Interviewer: The site on this XRE family transcriptional regulator from Streptomyces mixes greasy side chains with charged ones and exposed backbone. How does a binder cover the nonpolar surface without stranding polar groups away from water?

The target sequence is: MKPTFENIARLLEQDASLSDVELAFLLGCKRGLVASARNSLGMSPRPLPPIDGKMTPEVRLMIGAVLQNGGHRRWVGRRTRDGVPLLDAHTTVNRVAFRLAHGRDPEGPVRVGCVIKHCVEGSHLTDRLIREAVKAGAA

The starting minibinder, 80 residues long, is: RAEEIIQFIRSAAKEGFMSDETARRQIRLYIALSEILPDDPDADERFALFLMRRIARSPAASDPEALARIFAMYERILSQ

Computed backbone of the complex, before any changes:
């Protein structure tokens, strides 16, 4: 379901300060569609706002990680093409969530240790050390 | 729900995260978005997240107690 140019124009009538990123996020569409609509309406492109210039990774994580039943957390922010939650272009959510929940940096890959695909609750995440400890206990 | 999101906007204005004029614009924006996407259950979450990001970038966000109060409202909206 793609928003129309009319729908984009309608939102801009209410808040002319909306960036292409914000409009695309609100409408659930691609930024390219928003840019095309703005151009068709004779409007100047807006620069992207600084997404998190004053926000720590902790605040960004808290805003985007929605609590779910069973203590799981769902990510509502940005993702890679493959669906991996991102805090920014260089930082995955799960590495930061692991650090905050476990009080140490993860060793090796961080993997979800619960049944919810892409859960971002840090206490549900494992690193190599945790996974190796579980194997040793099972032996 | 819709009523909780409108209260969130009004509380943000009361706490100084946006002007009263901006709050009225955000209410109109939310209403327009709801009419465009009436059957999208995620639209309210996206709107709340959009607002919380703008709130977190506001100069008033340097007050940690005010930020904590508005964040608690945000979490209630998103937590079911």
């Amino acid at each position: 379901m793609k928003p129309t140019f009319e729908n984009i124009a309608r939102l801009l009538e209410q808040d002319a300060s909306l960036s292409d990123v914000e409009l695309a996020f609100l409408l659930g569409c691609k930024r390219g569609l928003v840019a095309s609509a703005r151009n068709s309406l004779g409007m100047s492109p807006r620069p992207l706002p600084p997404i998190d210039g004053k926000m720590t990774p902790e605040v960004r994580l808290m805003i985007g990680a929605v609590l779910q039943n069973g203590g799981h957390r769902r990510w509502v922010g940005r993702r890679t093409r493959d669906g991996v939650p991102l805090l920014d272009a260089h930082t995955t959510v799960n590495r930061v969530a692991f650090r905050l929940a476990h009080g140490r940096d993860p060793e090796g890959p961080v993997r979800v240790g619960c049944v919810i695909k892409h859960c971002v609750e840090g206490s549900h995440l494992t690193d190599r050390l945790i996974r190796e400890a579980v194997k040793a206990g099972a032996a | 729900r819709a009523e909780e999101i409108i209260q969130f906007i009004r509380s943000a204005a009361k706490e100084g995260f946006m002007s009263d004029e901006t709050a009225r614009r955000q209410i109109r924006l939310y209403i327009a978005l709801s009419e465009i996407l009436p059957d999208d259950p995620d639209a309210d979450e996206r709107f709340a997240l959009f607002l919380m990001r703008r709130i977190a970038r506001s100069p008033a966000a340097s007050d940690p107690e005010a930020l904590a109060r508005i964040f608690a409202m945000y979490e209630r909206i998103l937590s079911q």

Designer: Its second, third and fourth helices share that job. Each step is compared with the baseline, the best design so far. All structures and binding outcomes here are predictions, with no experimental measurements behind them.

Interviewer: Binder Arg54, in helix 3, forms salt bridges with target Asp15 and Glu22 and a hydrogen bond to Ser17. After Arg54 to Phe, is binding more or less avid?

Designer: Apparently neither; predicted binding looks unchanged, so Arg54 stays. Phe finds no steady contact, and helix 2 loses hydrogen bonds to target Gln14 and Asp15. Such polar bonds may gain little over interactions with water.

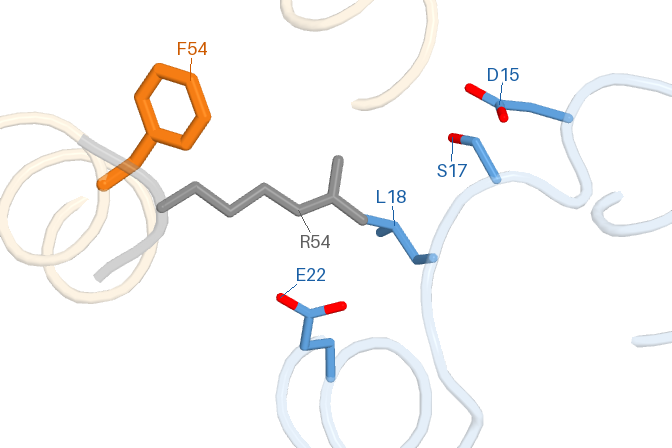
Arg54 to Phe near target Asp15, Ser17 and Glu22, with the old side chain gray, the new one orange and target residues blue. The close-ups each come from a single predicted structure, whose polar contacts are dashed; the description keeps to bonds found in a majority of the models.

Interviewer: Binder Gln26, in helix 2, hydrogen-bonds to target Asp15. Does Gln26 to Asn make a better binder?

Designer: No, they are predicted to be on par. The shorter amide hardly reaches Asp15, suggesting that bond contributes little.

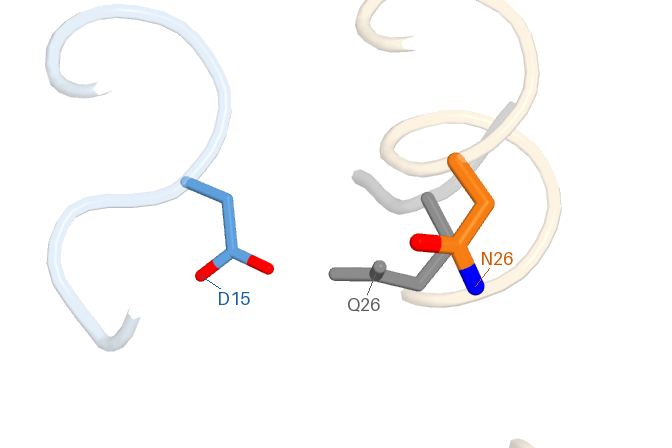
Gln26 to Asn beside target Asp15.

Interviewer: Binder Ser79, in helix 4, has no steady target contact. Is Ser79 to Val a help, a hindrance or neither?

Designer: Neither, really, as modelled. Val only grazes target Leu67, probably burying too little surface to matter.

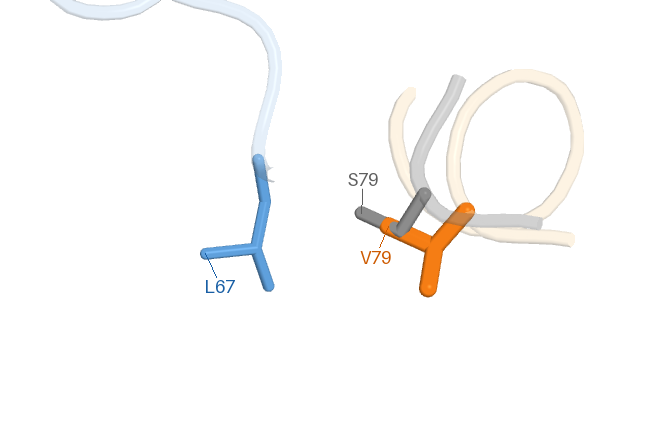
Ser79 to Val beside target Leu67.

Interviewer: Binder Arg25 brushes target Gln14, binder Ile36 rests against Asn7 and Leu11, and binder Phe50 nestles among Leu18, Glu22, Phe25 and Leu26. Is combining Arg25 to Gln, Ile36 to Asn and Phe50 to Asp neutral?

Designer: No, it is predicted to be severely detrimental, and it is dropped. No reliable bound arrangement emerges. Losing two hydrophobic side chains while placing an acid near target Glu22 is a plausible cause, but no single substitution can be blamed.

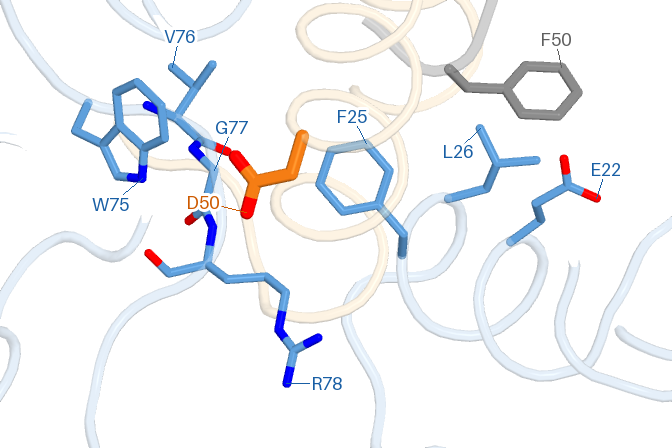
Phe50 to Asp, with the variant laid onto the earlier design's pose, near target Glu22, Phe25 and Leu26.

Interviewer: Binder Leu49 touches target Phe25, Ile63 and Val76, next to binder Phe50 in its patch, while binder Phe71 covers Met62 and Ile63. Would Leu49 to Ser, Phe50 to Tyr and Phe71 to Arg be worth keeping together?

Designer: Not especially; computed binding barely changes. Ser keeps target Phe25, Arg keeps Met62, and Tyr retains all of Phe50's partners. Binder Arg53 moves against target Ile63, which may offset the losses.

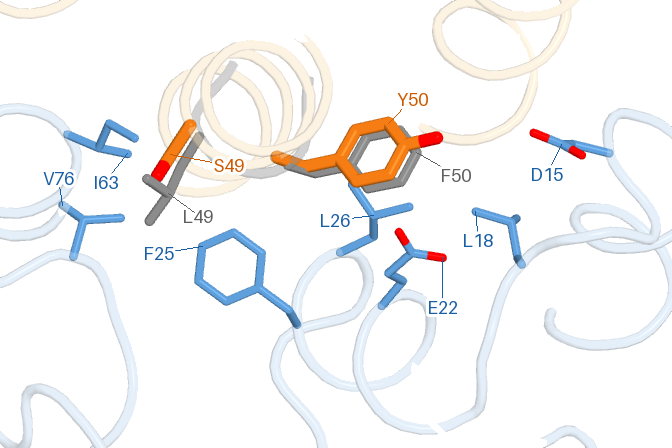
Phe50 to Tyr and Leu49 to Ser among target Leu18, Glu22, Phe25, Leu26, Ile63 and Val76.

Interviewer: Binder Leu33, in helix 2, lies against target Leu11 and Leu26. Which way does affinity move with Leu33 to Lys?

Designer: Nowhere; predicted affinity stays put. Lys only skims those leucines, and binder Arg46 loses its bond to target Leu26. New contacts, binder Ile36 with target Leu27 and binder Arg57 with target Asp52, may compensate.

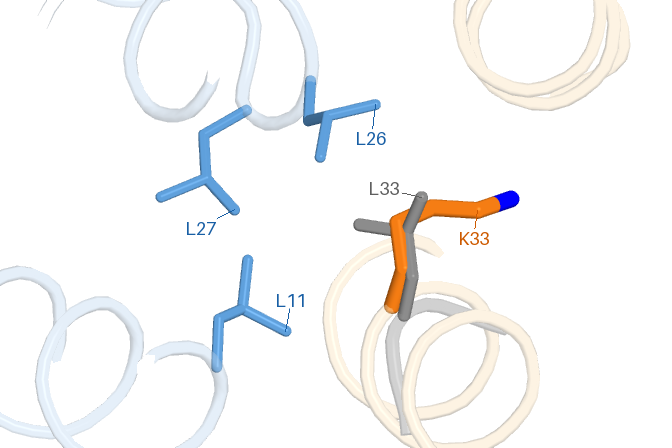
Leu33 to Lys near target Leu11, Leu26 and Leu27.

Interviewer: The baseline is still the starting design, with Leu49 in helix 3 against target Phe25, Ile63 and Val76. Does Leu49 to Arg tighten or loosen binding?

Designer: Neither, by the prediction. Arg keeps only Phe25, but binder Arg53 reaches target Ile63 and binder Glu75 pairs with target Arg73, perhaps balancing the loss.

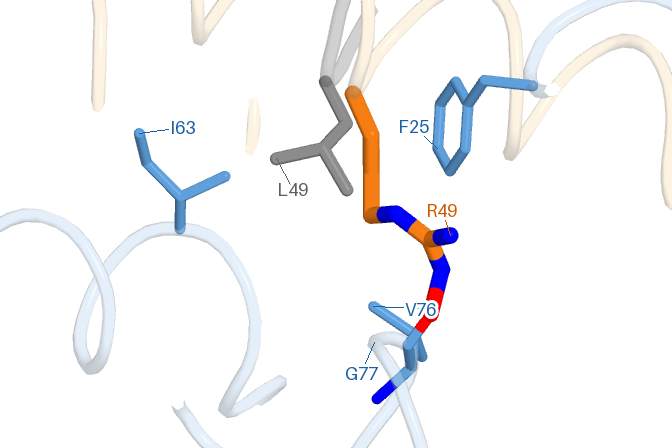
Leu49 to Arg near target Phe25, Ile63 and Val76.

Interviewer: Binder Arg46, in helix 3, leans on target Phe25 and hydrogen-bonds to the backbone of Phe25 and Leu26. Is the Arg46 to Lys version better?

Designer: No, their computed binding is comparable. Lys keeps the Phe25 packing and the Leu26 bond, so it seems an adequate stand-in, although binder Phe47 loses touch with Leu26.

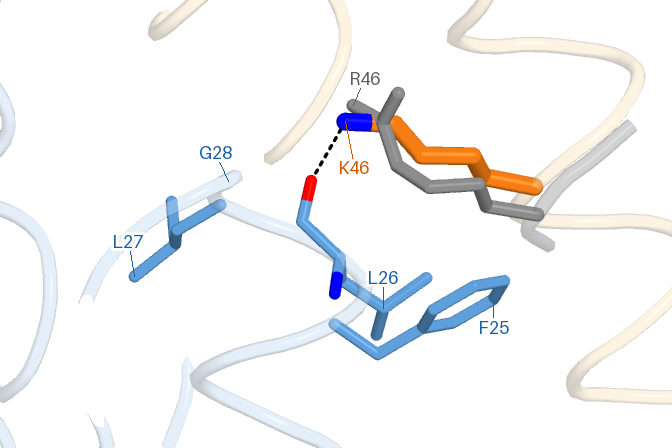
Arg46 to Lys beside target Phe25 and Leu26.

Interviewer: Binder Arg53, also in helix 3, scarcely meets target Phe25 and Gly77. What is your verdict on Arg53 to Met?

Designer: Neither help nor hindrance is predicted. Met settles against target Met55 and Ile63, a sensible nonpolar match, so the contacts do not explain the lack of gain.

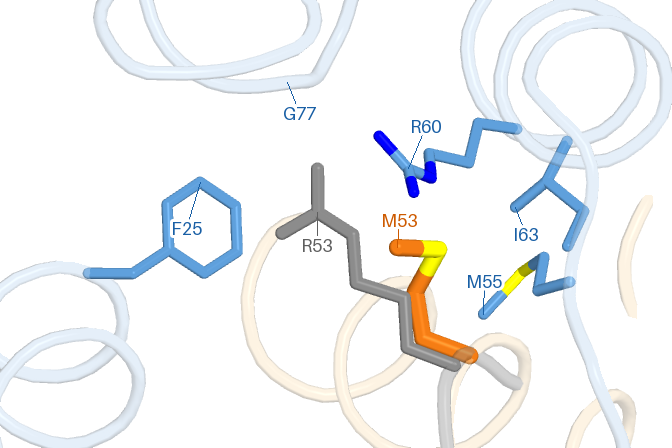
Arg53 to Met near target Phe25, Met55, Ile63 and Gly77.

Interviewer: Back at binder Arg46, with its bonds to the backbone of target Phe25 and Leu26, is Arg46 to Leu neutral?

Designer: Yes, neutral as modelled. Leu still lies against Phe25 but cannot make those bonds, and binder Phe47 again leaves Leu26. Every residue tried here covers Phe25, which may be all this position needs.

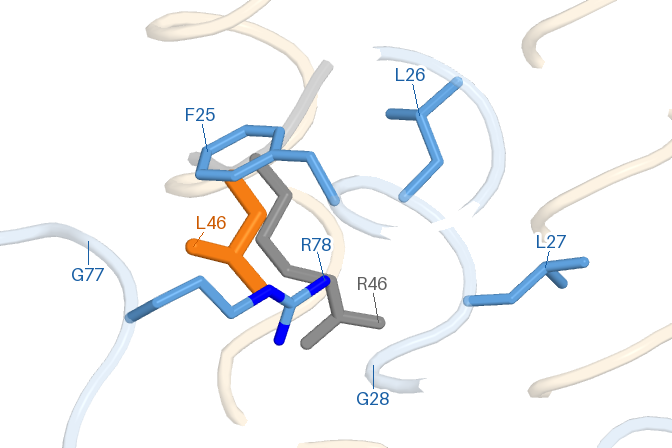
Arg46 to Leu beside target Phe25 and Leu26.

Interviewer: Binder Tyr74, in helix 4, rests on target Ile63 and hydrogen-bonds to its backbone. Would Tyr74 to Lys be worth keeping?

Designer: Yes, predicted binding improves, and this becomes the baseline. Lys bonds to the backbone of both Met62 and Ile63, at the end of a target helix, where exposed carbonyls probably welcome a positive charge. Binder Arg53 also gains target Phe25 and Ile63, and binder Glu75 pairs with target Arg73.

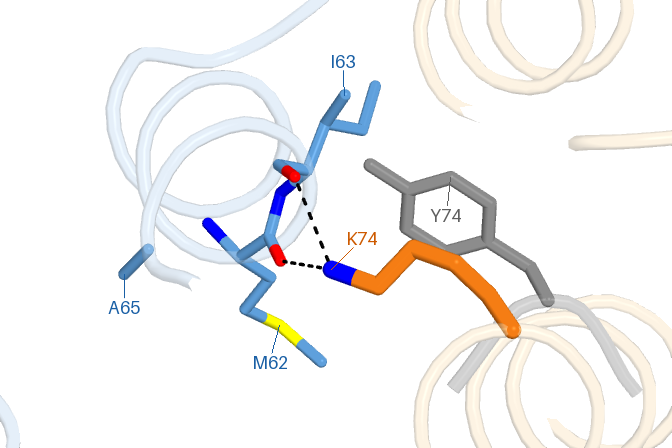
Tyr74 to Lys near target Met62, Ile63 and Ala65.

Interviewer: In this baseline, binder Arg28 in helix 2 just brushes target Gln14. Where does affinity go with Arg28 to Tyr?

Designer: Computed affinity holds level, so Arg28 stays. Tyr lies against Gln14, but binder Arg25 loses target Gln14 and Asp15, which looks like an even trade.

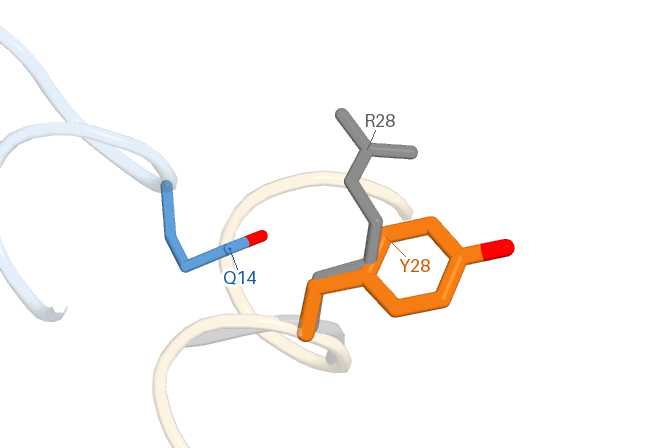
Arg28 to Tyr beside target Gln14.

Interviewer: Binder Arg25 itself sits against target Gln14 and Asp15. After Arg25 to Thr, is binding stronger or weaker?

Designer: It looks unchanged in the prediction. The shorter Thr keeps only Asp15, suggesting that reaching Gln14 from here adds little.

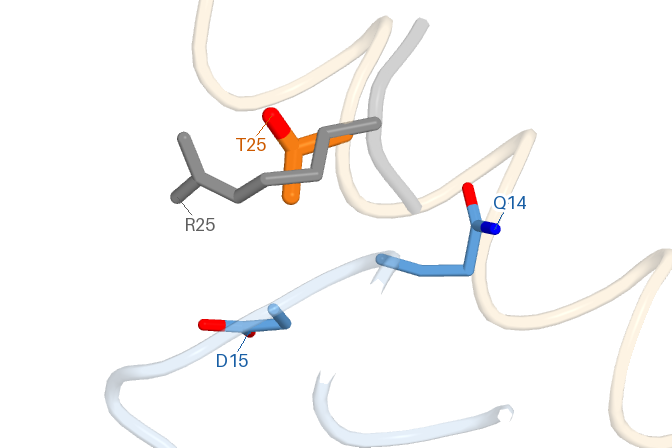
Arg25 to Thr beside target Gln14 and Asp15.

Interviewer: Binder Leu49 now touches target Phe25, Ile63, Val66 and Val76. Does Leu49 to Ile beat the baseline?

Designer: Yes, it is predicted to be the better binder and is carried forward. Ile touches just Phe25 and Val76. Its branching may fit them more snugly, but the contacts alone do not explain the gain.

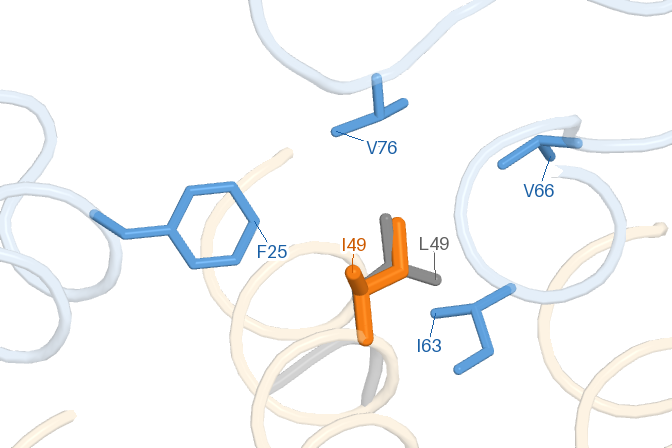
Leu49 to Ile among target Phe25, Ile63, Val66 and Val76.

Interviewer: Binder Leu29, in helix 2, contacts target Leu11, Gln14 and Leu18, while binder Ile49 and Phe50 share target Phe25. Do Leu29 to Pro, Ile49 to Thr and Phe50 to Glu together help or hinder?

Designer: They are a large predicted hindrance and are discarded. Pro merely grazes target Asp15, and binder Arg25 and Gln26 lose their hold nearby. Thr keeps target Phe25 and Val76, while Glu touches Phe25 and Leu26 but sits close to Glu22. Helix distortion and charge repulsion are both plausible, though neither is isolated.

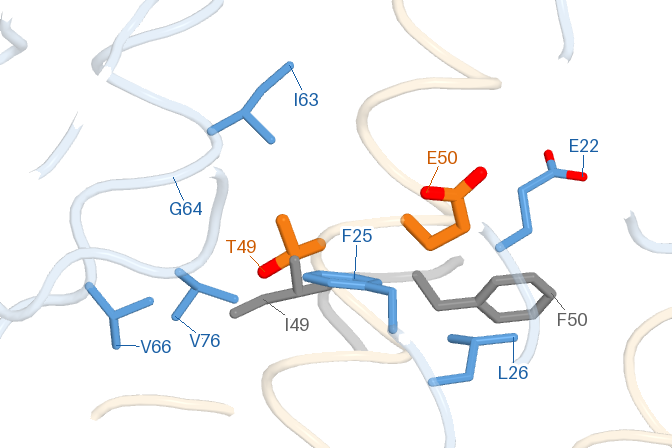
Phe50 to Glu and Ile49 to Thr near target Glu22, Phe25, Leu26 and Val76.

Interviewer: Binder Leu29 thus keeps its partners, Ala48 in helix 3 has no steady one, and Phe71 in helix 4 covers target Met62 and Ile63. Is combining Leu29 to Val, Ala48 to Leu and Phe71 to His neutral?

Designer: No, it is predicted to be beneficial, and all three enter the baseline. Val keeps only target Gln14, Leu48 makes no steady contact, and His preserves the ring's packing while bonding to the Met62 backbone. Binder Lys74 gives up its own bond there, and binder Leu78 leaves target Val66. Meanwhile binder Arg28, Arg53 and Leu67 gain contacts with target Gln14, the Val76 backbone and Val59, respectively. A ring that also hydrogen-bonds may suit this spot, but the credit cannot be divided.

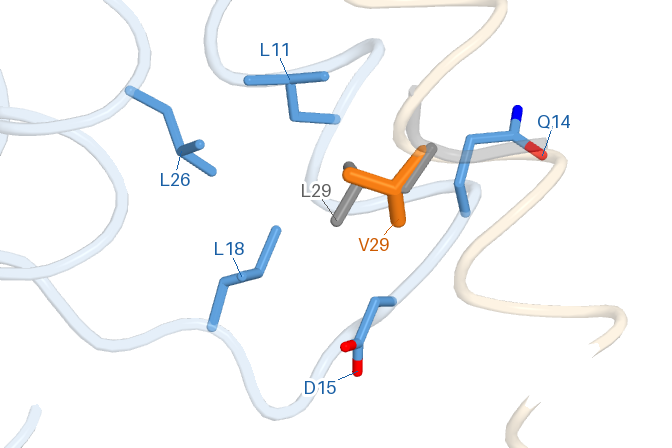
Leu29 to Val near target Leu11, Gln14 and Leu18.

Interviewer: Binder Ile49 still rests on target Phe25 and Val76. Would Ile49 to Arg be worth adopting?

Designer: No, predicted binding declines sharply. Arg keeps both partners, but binder Glu45 loses target Val66, binder Arg53 loses its Val76 bond, and binder His71 loses Ile63. Arg was tolerated here in the starting design, so the cost probably depends on the changed surroundings.

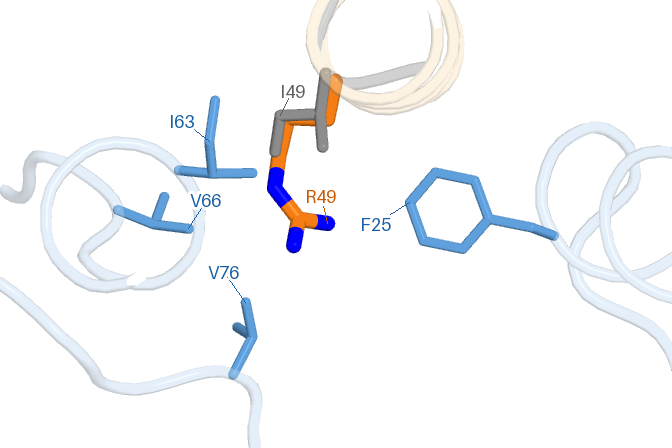
Ile49 to Arg among target Phe25, Ile63, Val66 and Val76.

Interviewer: Which design comes out best overall?

Designer: The one carrying Leu29 to Val, Ala48 to Leu, Leu49 to Ile, Phe71 to His and Tyr74 to Lys. It is predicted to bind far better than the start, with a confidently modelled interface.

Its sequence is: RAEEIIQFIRSAAKEGFMSDETARRQIRVYIALSEILPDDPDADERFLIFLMRRIARSPAASDPEALARIHAMKERILSQ

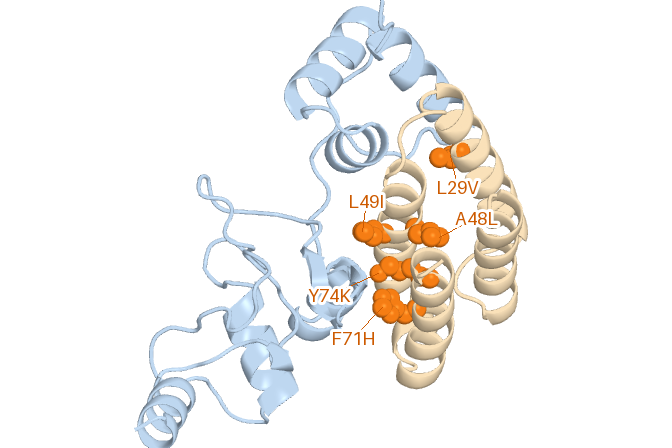
The whole final complex, with the target pale blue, the binder pale orange and side chains that differ from the start as orange spheres.

Interviewer: So what does this target want from a binder?

Designer: The predictions favor a nonpolar centre on helix 3: Ile at binder position 49 against target Phe25 and Val76, and an aromatic ring at 50 among target Leu18, Glu22, Phe25 and Leu26. On helix 4, they favor hydrogen-bond donors facing the backbone of target Met62 and Ile63: Lys at 74, and possibly His at 71, which appears only in combination. Helix 2 covers target Leu11 with Leu33 and Ile36, while binder positions 25, 26, 28, 33, 46, 53, 54 and 79 tolerate the single substitutions tried.

They disfavor Arg at 49 in the final setting, and combinations that put an acid at 50, near target Glu22, alongside changes such as Pro at 29 or Asn at 36.